Biochemist: Which surface does this nanobody cover on its target, the minor capsid protein from Eggerthellaceae?

The target sequence is: MIPPIPISVRTSSIRVRKPVESDFGGEYGEPETIENVRFEGVSAMVRDEYRLVDGAKGLLWVDATSKGAFAIPEGSLVSVDGGEWLTAASVAPFKGFGTRIHHWEIQLS

The starting nanobody is: DVQLQESGGGLVQAGGSLRLSCAASGSISSLIYMGWWRQAPGKEREFVARITSFGYTRLADSVKGRFTISIDSAENTLALQMNRLKPEDTAVYYCFALRGRRYWGQGTQVTVSS

Co-folded model of the target and the binder:
């Protein structure tokens, strides 16, 4: 019932490297691509409007209909449009009606 | 481009209520989120509330429990219900919307007399 985030505002793509289990941490898998996502860079206004974590570089919206979408684990590395690798510091899933995920809101730092 | 027009401001006594509206020129379902900021004389703009096109809301701590933000998709409007108004709520209230870039209305004056 709740429509996807409009494609017209999802103008970015990302590369995601998921953390892999290791005794010392810091290891990551091969990059995976998710297309048709929205990135909003941090500003003083966005920080107040979303109460962003300290050090956040921006907000990322991934719709369940984004091409290649998957539930990005917290701690994953994320590159937006070929930019620097950031960390998925917070991943918040949002459900529509029922149990299906509608989209994720991700703070990148 | 998105054009935004606020209405509903005015003079009200402390303890009273006002409902602000913001009409948008495009479908609000195409926006990332919308909301309200306010600016009292001599102060910086202050965040008030925002709502996503999906209906999730955040209100500033100073207005929680007194203000409610909502969207009417059929009328393509954003509303801010302001209850138990205090003199410190006196400000120009600006509607904003985020779609690719940030858009602002021209503002509506709210004055709360003691």
């Amino acid at each position: 019932m709740i429509p996807p985030i409009p494609i017209s505002v999802r103008t970015s793509s990302i590369r995601v490297r998921k953390p892999v289990e290791s005794d010392f941490g810091g290891e990551y898998g091969e990059p995976e691509t998710i297309e048709n996502v929205r990135f909003e860079g941090v500003s003083a206004m966005v920080r107040d409007e979303y109460r962003l974590v300290d050090g956040a570089k921006g907000l990322l919206w991934v719709d369940a209909t984004s091409k290649g979408a998957f539930a990005i684990p917290e701690g994953s590395l994320v590159s937006v449009d070929g930019g620097e690798w950031l960390t998925a510091a917070s991943v918040a899933p949002f459900k529509g009606f029922g149990t299906r995920i509608h989209h994720w809101e991700i703070q990148l730092s | 481009d998105v054009q935004l027009q606020e209405s509903g401001g005015g003079l009200v006594q402390a303890g009273g209520s006002l409902r602000l509206s913001c009409a948008a020129s495009g479908s609000i379902s195409s926006l990332i989120y919308m909301g309200w900021w306010r600016q009292a004389p001599g102060k910086e703009r202050e965040f008030v509330a925002r709502i996503t096109s999906f209906g999730y809301t955040r209100l500033a701590d100073s207005v929680k429990g007194r203000f409610t933000i909502s969207i009417d998709s059929a009328e393509n409007t954003l509303a801010l219900q302001m209850n138990r108004l205090k003199p410190e709520d006196t400000a120009v209230y600006y509607c904003f919307a985020l779609r690719g870039r940030r858009y602002w209305g021209q503002g509506t004056q709210v004055t709360v007399s003691s």

Structural biologist: It covers a helix bearing the target's Met45, Asp48, Glu49 and Tyr50, plus strands presenting Glu40, Trp61 and Phe94. All structures and binding effects here are predicted, not measured in a laboratory. Nanobody numbering is sequential.

Biochemist: What happens with Tyr33Gln, Tyr56Leu, Arg58Lys and Arg99Trp together?

Structural biologist: Computed binding goes down sharply. The original side chains hydrogen-bond to the target's Glu49, Ser8 and Asp48 backbone and rest against its aromatic rings. The variant has no reliable placement, so its contacts are unknown, and no single swap can be blamed.

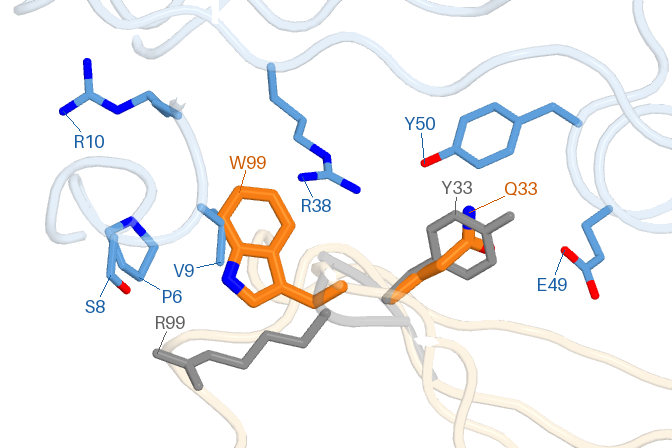
Tyr33Gln and Arg99Trp are overlaid on the earlier pose near target Ser8, Val9, Glu49 and Tyr50, with old side chains gray, new ones orange and target residues blue. The close-ups each come from a single predicted structure, whose polar contacts are dashed; the discussion ignores those that don't recur across predictions.

Biochemist: And Ser30Asp, Tyr33Phe, Arg58Gly and Leu98Ser?

Structural biologist: This is expected to be a much weaker binder, with an uncertain pose. Phenylalanine lacks the hydroxyl for bonding to target Glu49, while glycine and serine remove bulk that lay against target Tyr50 and Glu40. Any of these losses might contribute.

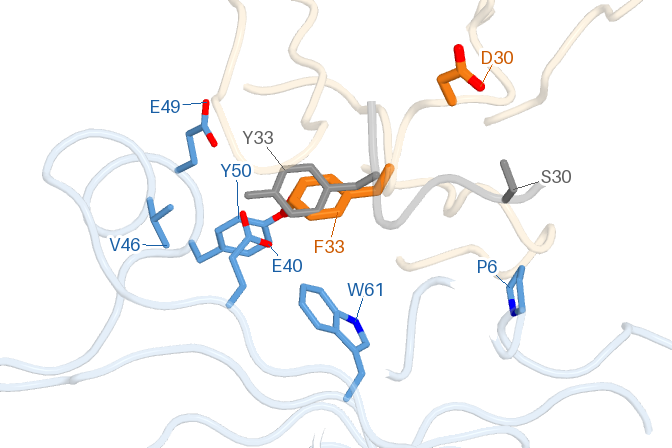
Tyr33Phe and Ser30Asp appear with target Pro6, Glu49, Tyr50 and Trp61.

Biochemist: What about Arg58His alone?

Structural biologist: It is expected to hurt. Arginine hydrogen-bonds to the target's Asp48 backbone and lies against its Tyr50 and Arg51, despite the latter's like charge. Histidine may be too short to do this, though its placement is unresolved.

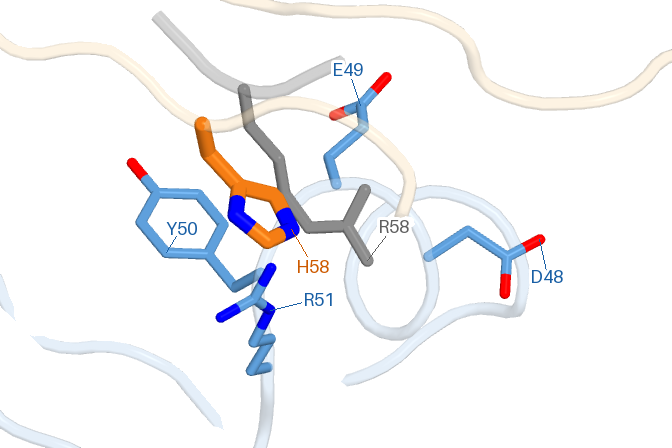
Arg58His is shown with target Asp48, Glu49, Tyr50 and Arg51.

Biochemist: How do Ser29Asn, Tyr33Ile, Thr52Gly and Gly100Ala fare?

Structural biologist: The set is computed to be unfavorable, and gives no dependable pose. Isoleucine cannot hydrogen-bond to target Glu49, and alanine might disturb the glycine's backbone bond to target Arg38. The other two positions start with only marginal contact.

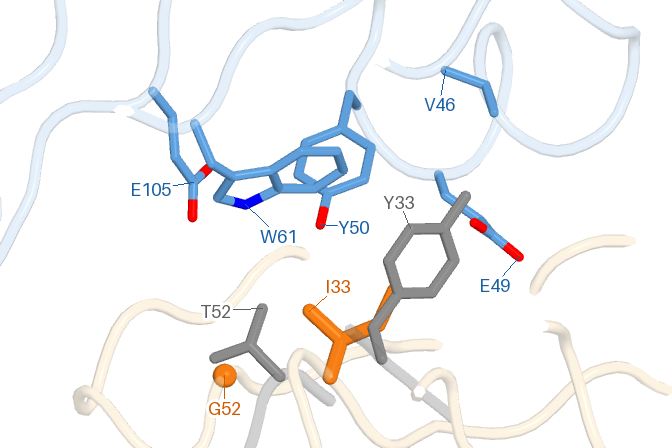
Tyr33Ile and Thr52Gly appear with target Glu49, Tyr50, Trp61 and Glu105.

Biochemist: And Ser30Arg, Phe54Trp, Tyr56Met and Arg58Pro?

Structural biologist: Computed binding goes down. Binder Phe54 normally sits against target Ile2, His102 and His103, and binder Tyr56 against target Phe94. Reshaping both while adding a rigid proline could disrupt CDR2, but the model is too uncertain to say.

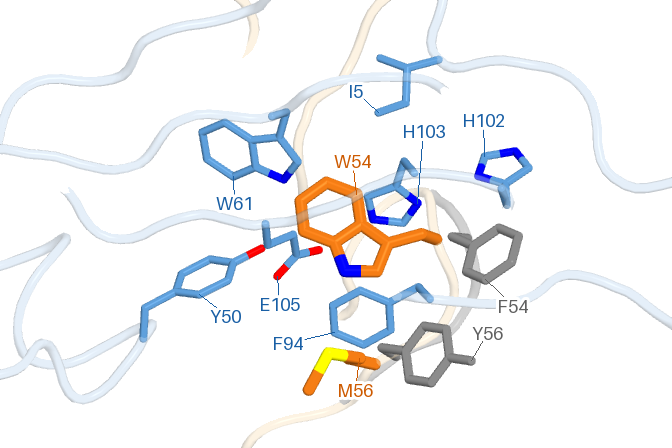
Phe54Trp and Tyr56Met are overlaid on the earlier pose with target Phe94, His102 and His103.

Biochemist: What does Phe54Arg do?

Structural biologist: It is expected to hurt badly. A flexible, charged chain replaces the ring lying against the target's Ile2 and histidines. No clear pose emerges, but I infer that this patch prefers a ring.

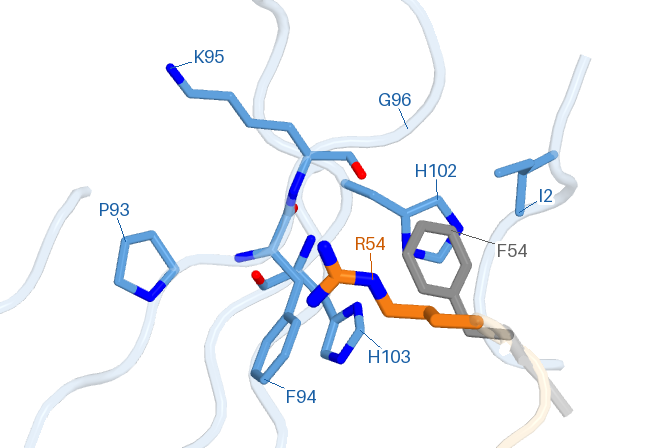
Phe54Arg is overlaid on the earlier pose with target Ile2, Phe94, His102 and His103.

Biochemist: And Ile32Val, in CDR1?

Structural biologist: That is computed to be strongly unfavorable. Isoleucine nestles against target Val9, Arg38 and Trp61. Losing a carbon may loosen that fit, although without a trustworthy pose the size of the drop is unexplained.

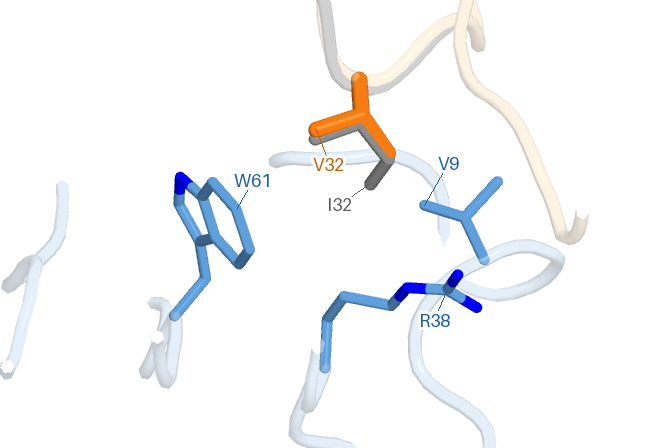
Ile32Val is overlaid on the earlier pose with target Val9, Arg38 and Trp61.

Biochemist: How about Tyr33Arg?

Structural biologist: Computed binding is about unchanged. Arginine keeps contact with target Tyr50 and trades tyrosine's hydrogen bond and packing against target Trp61 for salt bridges to target Glu40 and Glu49. Binder Leu98 and Arg99 lose their packing against target Glu40 and Val9, so gains and losses may cancel. The swap is not kept.

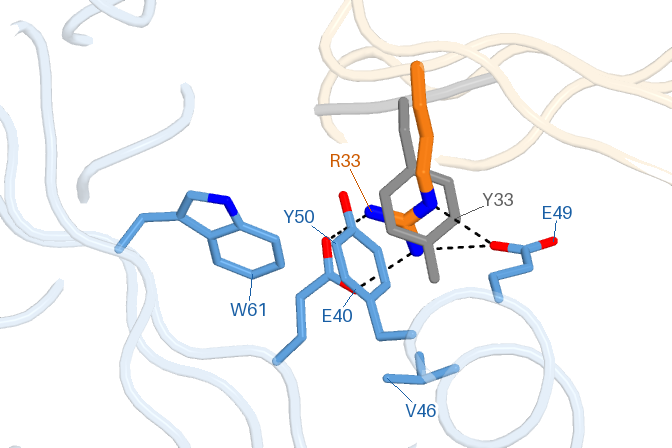
Tyr33Arg is shown with target Glu40, Glu49, Tyr50 and Trp61.

Biochemist: What about Arg102Lys, in CDR3?

Structural biologist: The variant is expected to be a far weaker binder. Arginine leans on target Met45 and forms a salt bridge with target Glu49. Lysine keeps the charge but yields no settled pose, suggesting that arginine's reach or its flat, hydrogen-bonding guanidinium group matters.

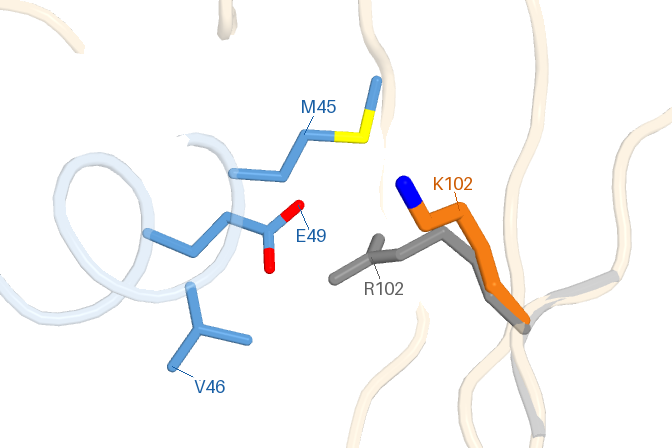
Arg102Lys is overlaid on the earlier pose with target Met45, Val46 and Glu49.

Biochemist: And Arg58Lys by itself?

Structural biologist: Computed binding goes down steeply. Lysine may retain the repulsion from target Arg51 while bonding less well to the target's Asp48 backbone, though its contacts cannot be assigned. The working design is still the starting sequence.

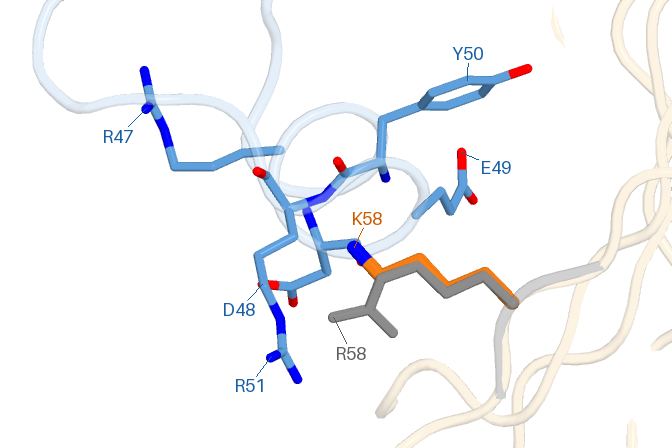
Arg58Lys is overlaid on the earlier pose with target Asp48, Tyr50 and Arg51.

Biochemist: What comes of Thr52Ser, Phe54Tyr, Arg58Ser and Leu98Phe?

Structural biologist: This is expected to be a much stronger binder, and becomes the working design. The pose shifts. Binder Ser52 meets target Phe94, where threonine only grazed the surface. Binder Tyr54 keeps target Ile2 but leaves the histidines for target Phe94, Lys95 and Gly96. Binder Phe98 lies against target Trp61, whereas leucine touched target Glu40. Binder Ile32 also moves, onto target Ile5, Phe94 and His102.

Binder Ser58 makes no steady contact, so the arginine seems important only in the earlier arrangement. Better coverage of the target's aromatic rings and less repulsion from its Arg51 are plausible reasons, but no swap can be credited alone.

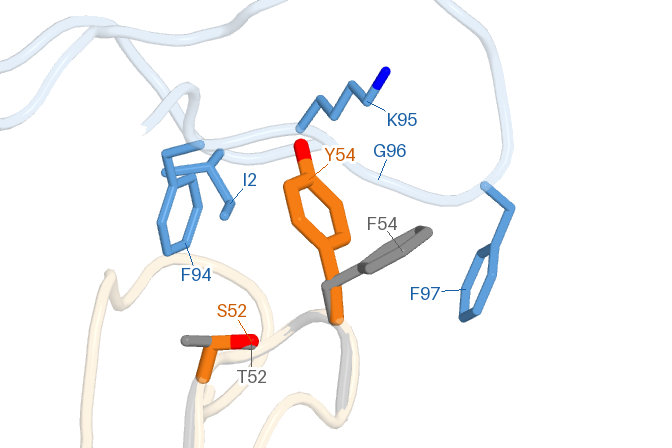
Phe54Tyr and Thr52Ser appear with target Ile2, Phe94, Lys95 and Gly96, with the old binder laid onto the new pose.

Biochemist: From there, what does Tyr54Trp do?

Structural biologist: It is computed to be highly unfavorable. Tyrosine fits against the target's Ile2 and its Phe94 to Gly96 stretch. The larger indole may not fit there, though the variant cannot be placed reliably.

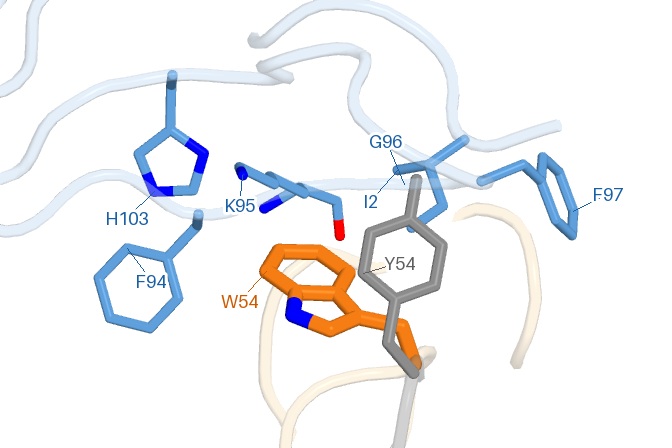
Tyr54Trp is shown with target Ile2, Phe94, Lys95 and Gly96.

Biochemist: And Arg102Gln?

Structural biologist: That is expected to hurt greatly. Neutral glutamine cannot keep the salt bridge to target Glu49, and the pose becomes uncertain. Together with the lysine result, this points to a need for arginine specifically.

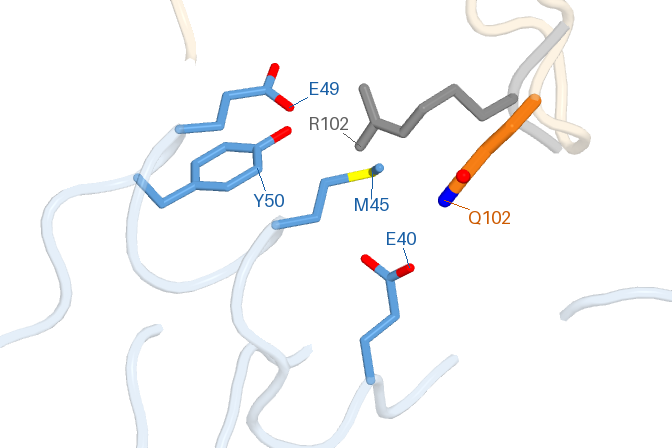
Arg102Gln is overlaid on the earlier pose with target Glu40, Met45 and Glu49.

Biochemist: How does Phe96Tyr fare?

Structural biologist: Computed binding goes up, and the swap joins the working design. Phenylalanine only brushes target Glu49, while tyrosine hydrogen-bonds to it. That apparently outweighs losing binder Trp37's packing against target Asp48 and binder Arg50's hydrogen bond to target Tyr50.

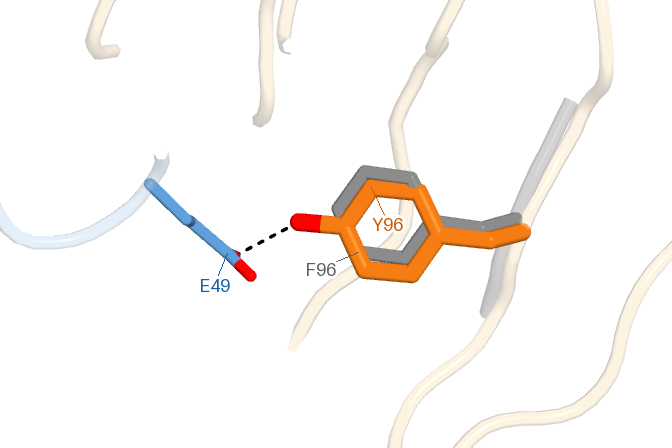
Phe96Tyr is shown with target Glu49.

Biochemist: What about Leu31Phe?

Structural biologist: It is computed to be unfavorable, so leucine stays. Both side chains merely graze target Ile2, and the contacts do not explain the drop.

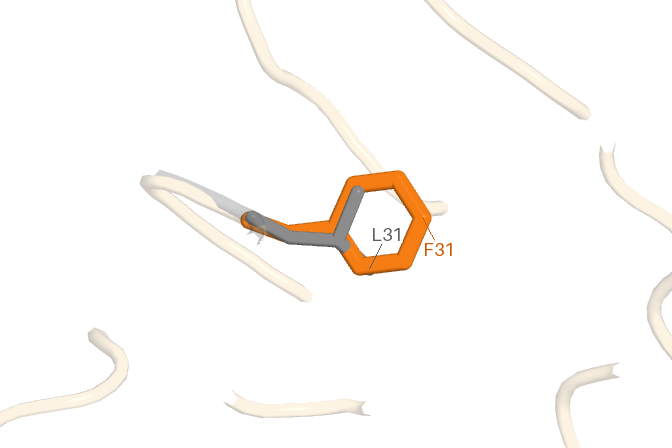
Leu31Phe is shown with no target residue close enough to draw.

Biochemist: And Ser53Gly?

Structural biologist: It is expected to help, and is kept. Serine rests against target Ile2, whereas glycine only skims the target's Ile2 and Phe94. Meanwhile binder Arg50 regains its hydrogen bond to target Tyr50. Glycine's backbone freedom may let CDR2 settle better.

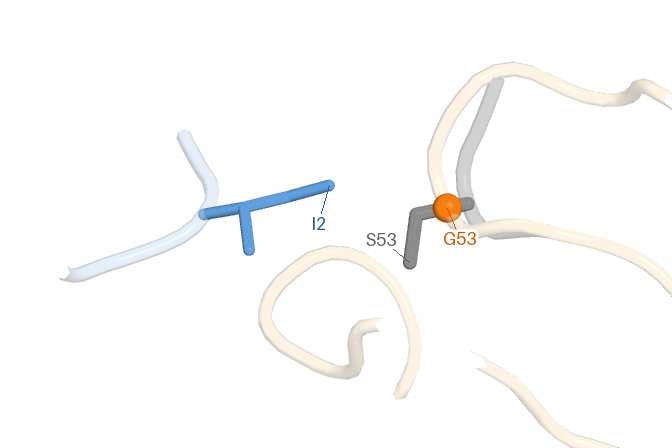
Ser53Gly is shown with target Ile2.

Biochemist: Which design comes out best overall?

Structural biologist: The one carrying Thr52Ser, Ser53Gly, Phe54Tyr, Arg58Ser, Phe96Tyr and Leu98Phe. It is expected to be a far stronger binder than the start, and its interface is modelled with confidence.

Its sequence is: DVQLQESGGGLVQAGGSLRLSCAASGSISSLIYMGWWRQAPGKEREFVARISGYGYTSLADSVKGRFTISIDSAENTLALQMNRLKPEDTAVYYCYAFRGRRYWGQGTQVTVSS

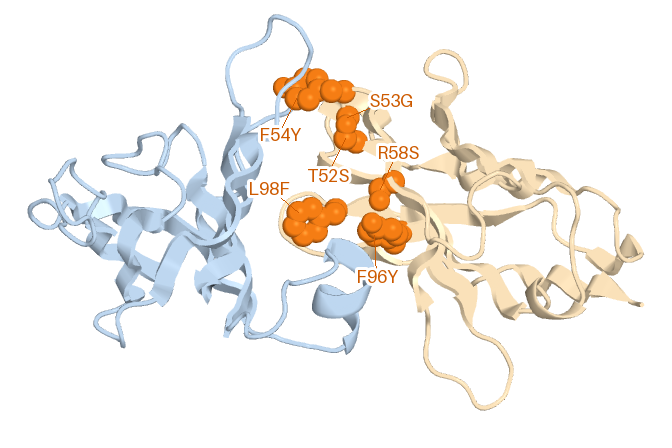
The whole final complex shows the target in pale blue, the binder in pale orange and the changed side chains as orange spheres.

Biochemist: So what does this target want from a binder?

Structural biologist: The predictions favor surrounding its Glu49 with positive charges and hydrogen-bond donors: binder Arg50, Tyr96 and Arg102, the last also pairing with target Glu40. The binder's framework aromatics Trp37, Phe47 and Trp104 cover the helix, and its Asp61 pairs with target Arg51.

They also favor snug packing across the strands: binder Phe98 on target Trp61, binder Ile32 and Tyr54 around target Phe94, and binder Tyr33 touching both rings while hydrogen-bonding to target Glu105. Small residues at binder positions 52, 53 and 58 suit this pose, though only the glycine's benefit is isolated.

On the binder, the predictions argue against lysine or glutamine at 102, tryptophan at 54 and phenylalanine at 31. In the starting pose they also disfavor valine at 32, arginine at 54, and lysine or histidine at 58. Keeping a side chain's charge or class is often not enough here, as its length and shape appear to matter too.